# Design review: an antibody Fv against a putative quinol monooxygenase

The target was a putative quinol monooxygenase from Altererythrobacter.

Target sequence: MIIVMGYIGLPAAEQDKAMEAISALVSATRQEVGCISYSFARDLLDPDIVRISEEWASEDALKAHGQQPHMAEFGKVAATLGITARALNRYVAGDGVPI

Starting Fv, numbered sequentially along each chain: VH: QVQLQESGPGLVKPSETLSLTCTVSGGSISGLLVTWIRQPPGKGLEWIGYITSSGSTEYNPSLKSRVTISVDTSKSQFSLKLSSVTAADTAVYYCATPRRDRIFSDGSADVWGHGTTVTVSS VL: DIQMTQSPSSVSASVGDRVTITCRASQGIIFDLAWYQQKPGKAPKLLIYAAKNLQSGVPSRFSGSGSGTDFTLTISSLQPEDFATYYCQQSYMGTFTFGQGTKVEIK

Structure prediction before any mutation:
Amino acid sequence: MIIVMGYIGLPAAEQDKAMEAISALVSATRQEVGCISYSFARDLLDPDIVRISEEWASEDALKAHGQQPHMAEFGKVAATLGITARALNRYVAGDGVPI
Amino acid sequence: QVQLQESGPGLVKPSETLSLTCTVSGGSISGLLVTWIRQPPGKGLEWIGYITSSGSTEYNPSLKSRVTISVDTSKSQFSLKLSSVTAADTAVYYCATPRRDRIFSDGSADVWGHGTTVTVSS
Amino acid sequence: DIQMTQSPSSVSASVGDRVTITCRASQGIIFDLAWYQQKPGKAPKLLIYAAKNLQSGVPSRFSGSGSGTDFTLTISSLQPEDFATYYCQQSYMGTFTFGQGTKVEIK
């Protein structure tokens, strides 16, 4: 299993402008083969941070995600935004165990 | 801030295995991604692959069948092995790592070793 | 496999000239593009990361632009120390590919 997590710096006004594009991206991504979970979330304590969490069944599924049309469409919108930071990593993980 | 230094034999015979080490100093290797890149004489840069300190790898598809990258966390060392070498593998070999930048983290390499020249010759 | 094509292969320019180098990706990479400068006998030096962000310590005459597939490095007023070879590099989705390089030479 592959976990992707981290954040982007995106001022609150930029988040509002991006909401439709984020909704389209998340909806389409959740339908991809091998997508276990996919979320963008506002950070409760830092309003200019958007937290990103993803779970993928395999590295191949994650690579295929990067080539999807909805990723390209979001990329066009992202290029117009005032993104101030990005810290995203992928991790190889075993199966989840409830805690 | 970490520093990187490549080491290994400068001369390798055809059909043998090229073996290089990247030694990390000046900080912890925890969370590092170390990338190997080469440059043939008078030519451009070619990425070989990378490894994380936890052992996760990604390889250039054109080299994947011949390359192995590994880590020895106890020695703060990363290793490159390239098998079945030919004259085409003659190059300067670099190790590099993205230094964490508080603005962006994107995998681009901003800390480089000095490079080590490997010549493949009979 | 994402291929990166730089143009021109070389440019002959004078001190004070504006120099523009382009890089094209074989597929969309959003903004996951870096620019490097390399002088003979030296390791590459990172100039620009994430298409447009200037690396710490790099002069403001360097700028990057573009997104998707088409990217540009601009040197607004060429200085003697800028005669070097420049490479773009994509890092989209954790794979890396360099362009073939652009040599900037004194006219």

Every structure and every effect on binding described here was predicted by computation, not measured.

## VL Tyr92Lys

Predicted affinity fell sharply with VL Tyr92Lys. The CDR-L3 tyrosine had rested against target Gly66 and hydrogen-bonded to its backbone, whereas the variant could not be docked reliably. Glycine leaves a helix surface exposed, which a flat ring probably covered better than a flexible, charged chain.

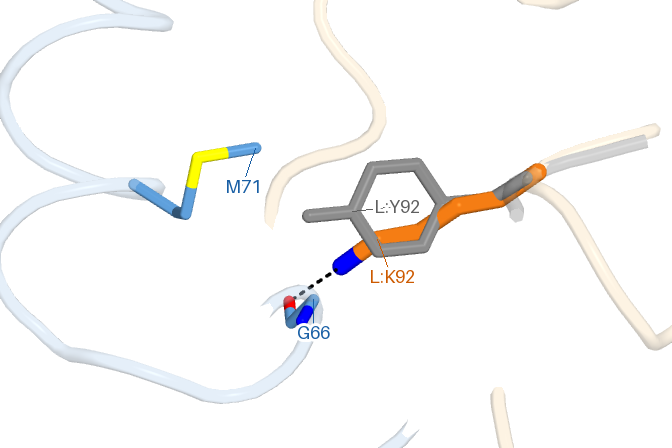
VL Tyr92Lys, with the old side chain in gray, the new one in orange, and target Gly66 and Met71 in blue. In every panel, a dashed line is a polar contact in that particular model; only those that persist from model to model count as bonds in the text.

## VH Phe104Asp

VH Phe104Asp caused a large fall in predicted affinity. The CDR-H3 phenylalanine had lain along target Ile83, Thr84, Ala85 and Arg86. No dependable pose emerged with aspartate, suggesting that a small acid could not replace that packing, even near an arginine.

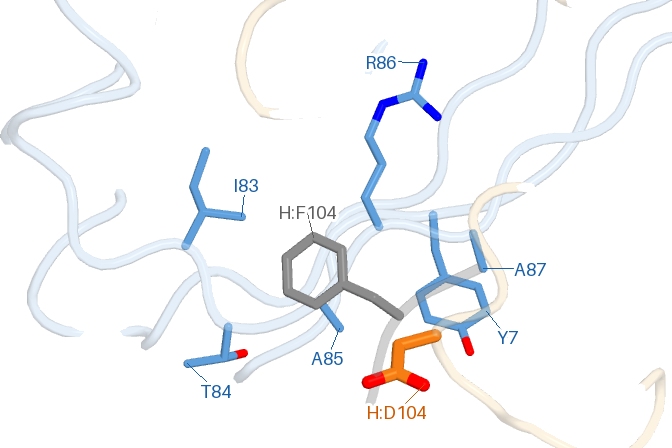
VH Phe104Asp beside target Tyr7 and the stretch from Ile83 to Ala87.

## VH Glu58Asp/Phe104Tyr and VL Ile30Val

With VH Glu58Asp/Phe104Tyr and VL Ile30Val, predicted affinity fell. In the baseline, VH Glu58 in CDR-H2 formed salt bridges with target Lys63 and Arg90, and VL Ile30 in CDR-L1 sat against target Gly75. Shortening both side chains may have weakened these contacts, or the added hydroxyl at VH 104 may have fitted poorly. The variant's pose was too uncertain to tell.

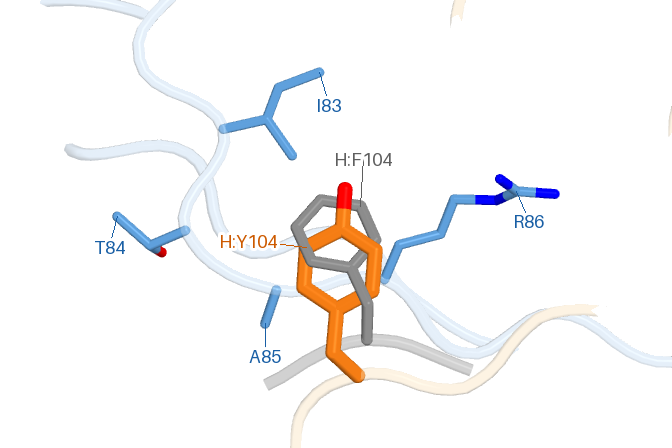
VH Phe104Tyr alongside target Ile83, Thr84, Ala85 and Arg86.

## VL Asp32Gln/Tyr92Thr

VL Asp32Gln/Tyr92Thr sent predicted affinity far below the baseline. The first mutation removed the CDR-L1 charge that had paired with target Arg86, and the second removed the ring over target Gly66. Either loss could explain why the Fv found no convincing placement.

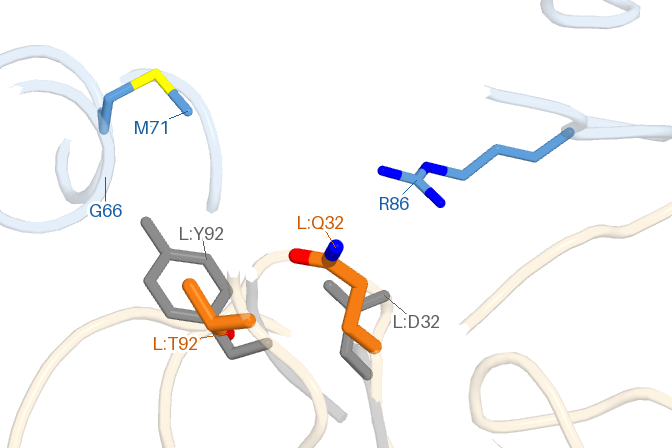
VL Asp32Gln/Tyr92Thr with target Gly66, Met71 and Arg86.

## VH Ile103Glu and VL Ile30Phe/Phe31Ile

Predicted affinity rose with VH Ile103Glu and VL Ile30Phe/Phe31Ile, and this variant became the baseline. VL Phe30 kept the contact with target Gly75 and also reached Ala78 and Arg86. VL Ile31 still met target Arg86 but gave up Ile83. VH Glu103 retained the main-chain hydrogen bond to the backbone of target Arg86, a bond that needs no particular side chain. Broader packing at VL 30 was a plausible source of the gain, though that mutation was never tested alone.

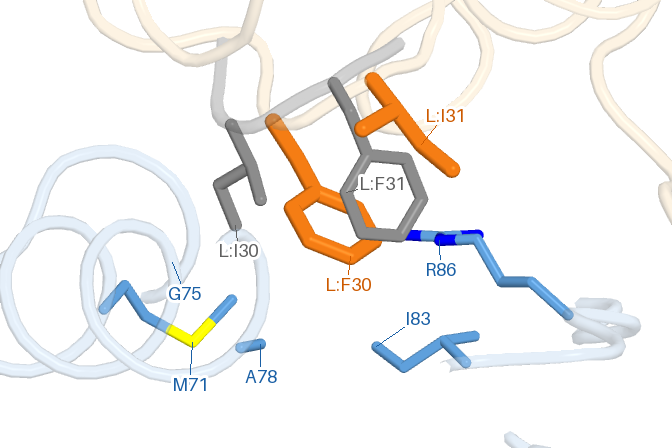
VL Ile30Phe/Phe31Ile among target Met71, Gly75, Ala78, Ile83 and Arg86.

## VH Arg102Asn and VL Met93Gln

Pairing VH Arg102Asn with VL Met93Gln made predicted affinity fall steeply. VH Arg102 had made a backbone hydrogen bond to target Tyr7, and VL Met93 in CDR-L3 had nestled against target Leu62 and Gly66. A polar amide may have suited that nonpolar patch poorly, but with paired mutations and no trustworthy pose, the cause stayed open.

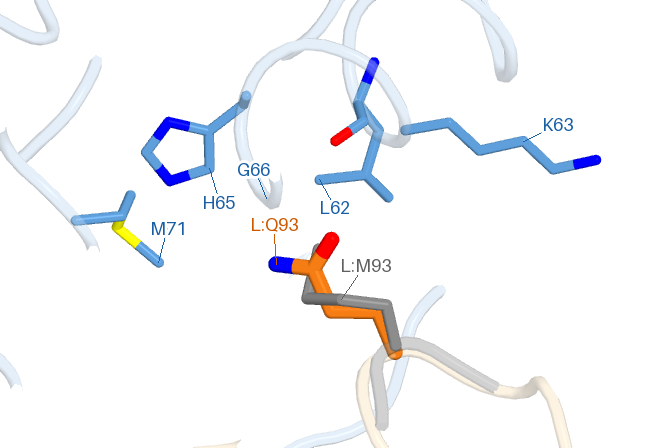
VL Met93Gln near target Leu62, Lys63, His65, Gly66 and Met71.

## VH Phe104Pro

VH Phe104Pro produced a large rise in predicted affinity and was carried forward. The Fv shifted on the target: where phenylalanine had covered target Thr84, Ala85 and Arg86, proline settled onto the strand residues Gly6, Tyr7, Ala87, Leu88 and Asn89.

The shift cost the backbone hydrogen bonds from VH Arg102 to target Tyr7 and from VH Glu103 and Ser105 to target Arg86. In exchange, VH Ser105 made a backbone hydrogen bond to target Asn89, VL Phe30 reached target Met71, and VL Ile31 met target Ile83. Proline restricts the backbone and offers a compact nonpolar ring, so it probably favored a CDR-H3 shape that fitted these strands more closely.

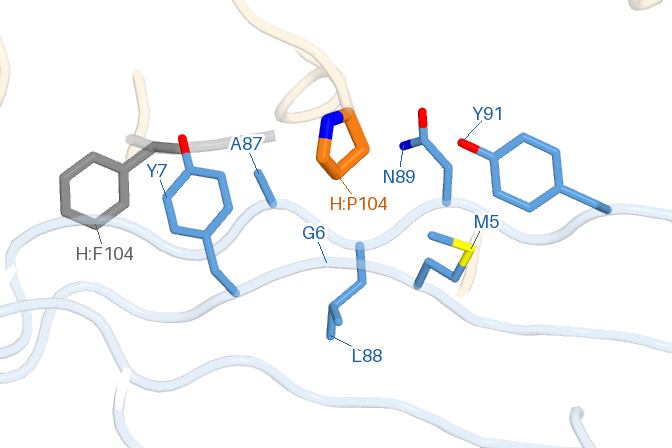
VH Phe104Pro, with the old binder laid onto the new pose, near target Gly6, Tyr7, Ala87, Leu88 and Asn89.

## VL Asp32Trp

Against the new baseline, predicted affinity fell sharply with VL Asp32Trp. The aspartate had both packed against target Arg86 and formed a salt bridge with it, and the variant had no reliable pose. Tryptophan can stack on arginine, but here a bulky neutral ring appeared to be no substitute for the charge.

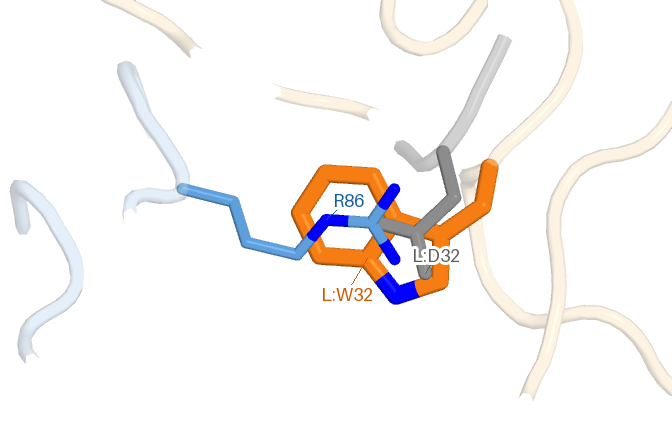
VL Asp32Trp next to target Arg86.

## VH Arg102Val/Asp106Ile and VL Ile31Trp

VH Arg102Val/Asp106Ile with VL Ile31Trp brought a steep fall in predicted affinity. VH 102 had no stable target contact before or after, and VH 106 only grazed the surface. Tryptophan at VL 31 kept target Ile83 and Arg86 but traded Ala85 for Ala78.

Elsewhere, VL Phe30 lost target Ala78, VH Pro104 lost target Tyr7, and VH Ser105 lost its bond to target Asn89. The large ring may have crowded its neighbor, although the VH mutations could also have reshaped CDR-H3.

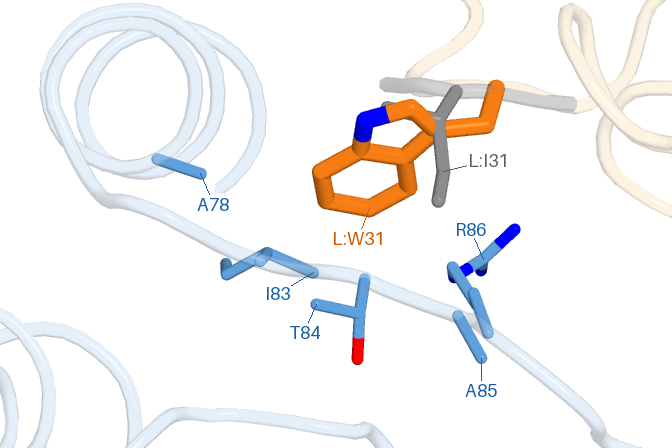
VL Ile31Trp with target Ala78 and Ile83 through Arg86.

## VH Arg102Leu/Pro104Arg and VL Ile31Leu

Predicted affinity fell a long way with VH Arg102Leu/Pro104Arg and VL Ile31Leu. VH 102 still had no lasting target contact, and arginine at VH 104 replaced none of proline's packing. VL Leu31 held target Ile83 but not Ala85 or Arg86, while the framework residue VL Ser67 left target Ala79. Lost packing in both chains probably contributed.

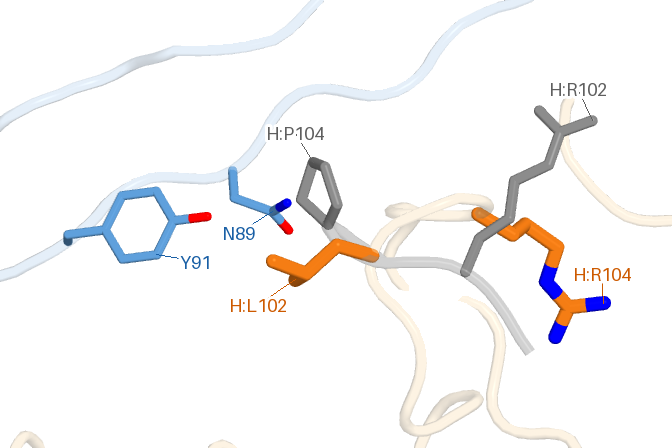
VH Arg102Leu/Pro104Arg near target Asn89 and Tyr91, with the old binder laid onto the new pose.

## VL Asp32Val/Lys52Pro

For VL Asp32Val/Lys52Pro, the fall in predicted affinity was large. Valine still leaned on target Arg86 but could not form the salt bridge. In CDR-L2, the lysine's hydrogen bond to the backbone of target Ile83 gave way to a glancing contact between proline and target Thr84. VL Tyr92 also abandoned target Gly66 for Arg86. Like the earlier replacements of VL Asp32, this suggested that its charge mattered, though the other losses may have shared the blame.

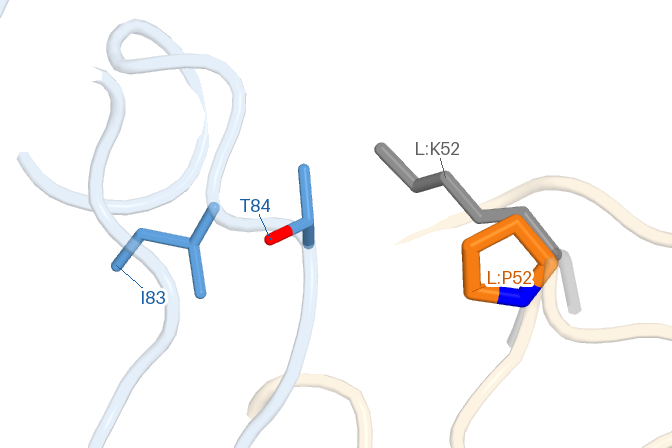
VL Lys52Pro beside target Ile83 and Thr84.

## VH Thr57Gln/Glu103Arg

With VH Thr57Gln/Glu103Arg, predicted affinity rose, and both mutations entered the baseline. VH 57 in CDR-H2 only brushed target Arg90 before and after. VH Glu103 had skimmed target Asn89, whereas arginine found no consistent partner, and VH Glu58 lost its salt bridge to target Arg90. The contacts did not explain the gain.

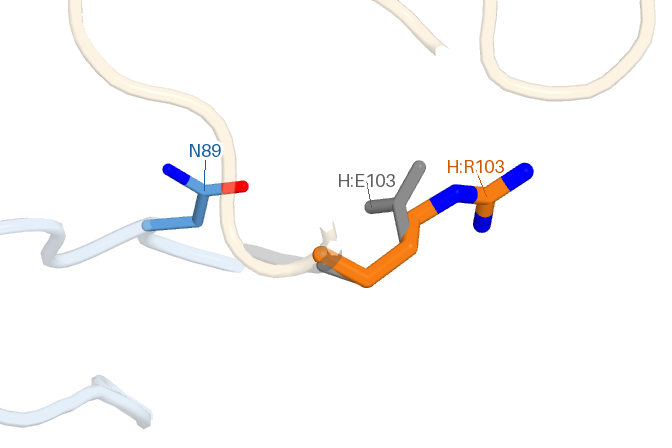
VH Glu103Arg with target Asn89.

## VL Ile31Phe

VL Ile31Phe restored the starting residue, and predicted affinity fell sharply. The ring touched target Ala78 and Ile83 but lost Ala85 and Arg86, and VL Ser67 came away from target Ala79. This single mutation isolated a preference for isoleucine in this baseline, perhaps because its compact, branched shape fitted the target strand.

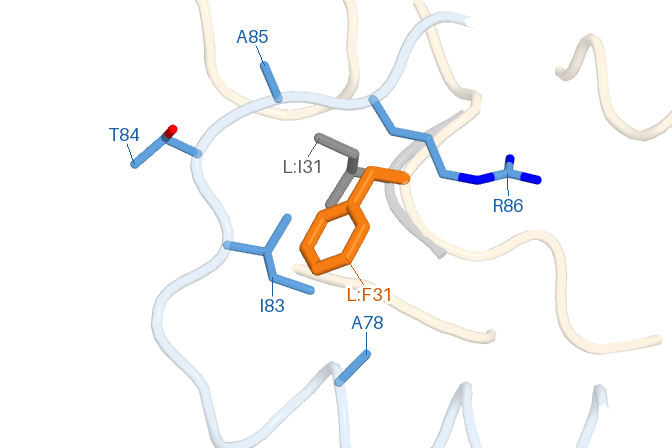
VL Ile31Phe among target Ala78, Ile83, Thr84, Ala85 and Arg86.

## VL Ile31Arg/Asn53Leu/Tyr92Arg

VL Ile31Arg/Asn53Leu/Tyr92Arg led to a large fall in predicted affinity. The mutations put positive charges at two packing positions, one beside target Arg86, and removed the CDR-L2 amide that had hydrogen-bonded to the backbone of target Thr84. Charge repulsion was plausible, but no credible pose was available to check it.

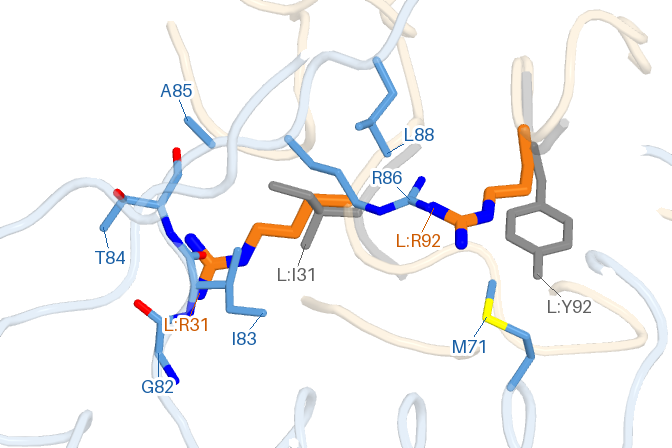
VL Ile31Arg/Tyr92Arg, with the variant laid onto the earlier design's pose, near target Met71, Gly82 through Arg86, and Leu88.

## VH Glu58Gln/Pro104Leu

After VH Glu58Gln/Pro104Leu, predicted affinity fell far below the baseline. Glutamine removed a like charge near target Glu59 but sacrificed the salt bridge to target Lys63. Leucine merely grazed target Ala87, where proline had engaged Gly6, Tyr7, Ala87 and Asn89. VH Ser105 also lost its bond to target Asn89, and VL Phe30 lost target Met71. Both contacts had arrived with proline, suggesting that its shape mattered beyond its hydrophobicity.

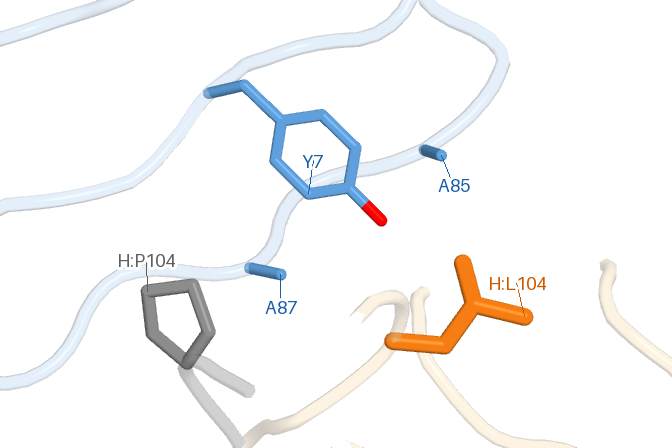
VH Pro104Leu near target Tyr7, Ala85 and Ala87, with the old binder laid onto the new pose.

## VL Lys52Phe

VL Lys52Phe made predicted affinity fall. The ring packed against target Thr84 but could not donate lysine's hydrogen bond to the backbone of target Ile83. The new packing apparently did not repay that loss.

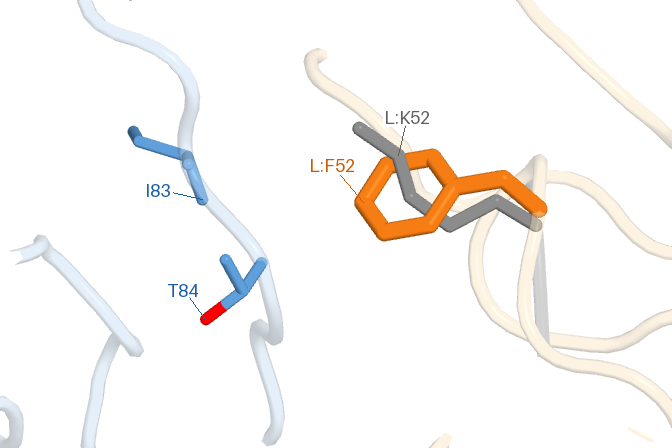
VL Lys52Phe next to target Ile83 and Thr84.

## VH Thr57Gln/Ile103Arg/Phe104Pro and VL Ile30Phe/Phe31Ile

The best design carried these mutations relative to the starting Fv. Its predicted affinity was far higher, and its interface was modelled with confidence.

Final Fv: VH: QVQLQESGPGLVKPSETLSLTCTVSGGSISGLLVTWIRQPPGKGLEWIGYITSSGSQEYNPSLKSRVTISVDTSKSQFSLKLSSVTAADTAVYYCATPRRDRRPSDGSADVWGHGTTVTVSS VL: DIQMTQSPSSVSASVGDRVTITCRASQGIFIDLAWYQQKPGKAPKLLIYAAKNLQSGVPSRFSGSGSGTDFTLTISSLQPEDFATYYCQQSYMGTFTFGQGTKVEIK

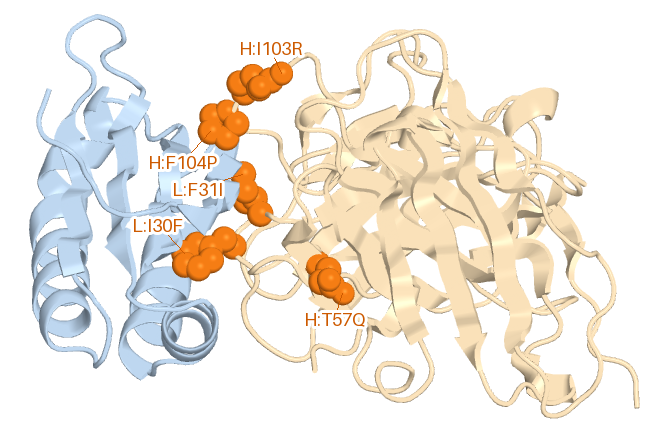
The final complex, with the target in pale blue, the binder in pale orange, and side chains that differ from the start as orange spheres.

## What this target wants from a binder

On the target's strands, the predictions favored proline at VH 104 against target Gly6, Tyr7, Ala87 and Asn89, with the VH Ser105 backbone bonding to target Asn89. Around target Arg86, they favored aspartate at VL 32, isoleucine at VL 31 and, less certainly, an aromatic ring at VL 30 spanning the target helix from Met71 to Ala78.

They also supported keeping VL Tyr92 over target Gly66 and a hydrogen-bond donor at VL 52. Evidence for nonpolar VL Met93, polar VL Asn53 and acidic VH Glu58 came only from combined mutations. VH Tyr50, bonded to target Arg90, and VL Ser67, against target Ala79, were never varied. VH Gln57 and Arg103 were favored as a pair, for no evident structural reason.

The predictions argued against neutralizing VL 32, enlarging VL 31, placing a positive charge at VL 92, or exchanging VH Pro104 for a longer, more flexible side chain.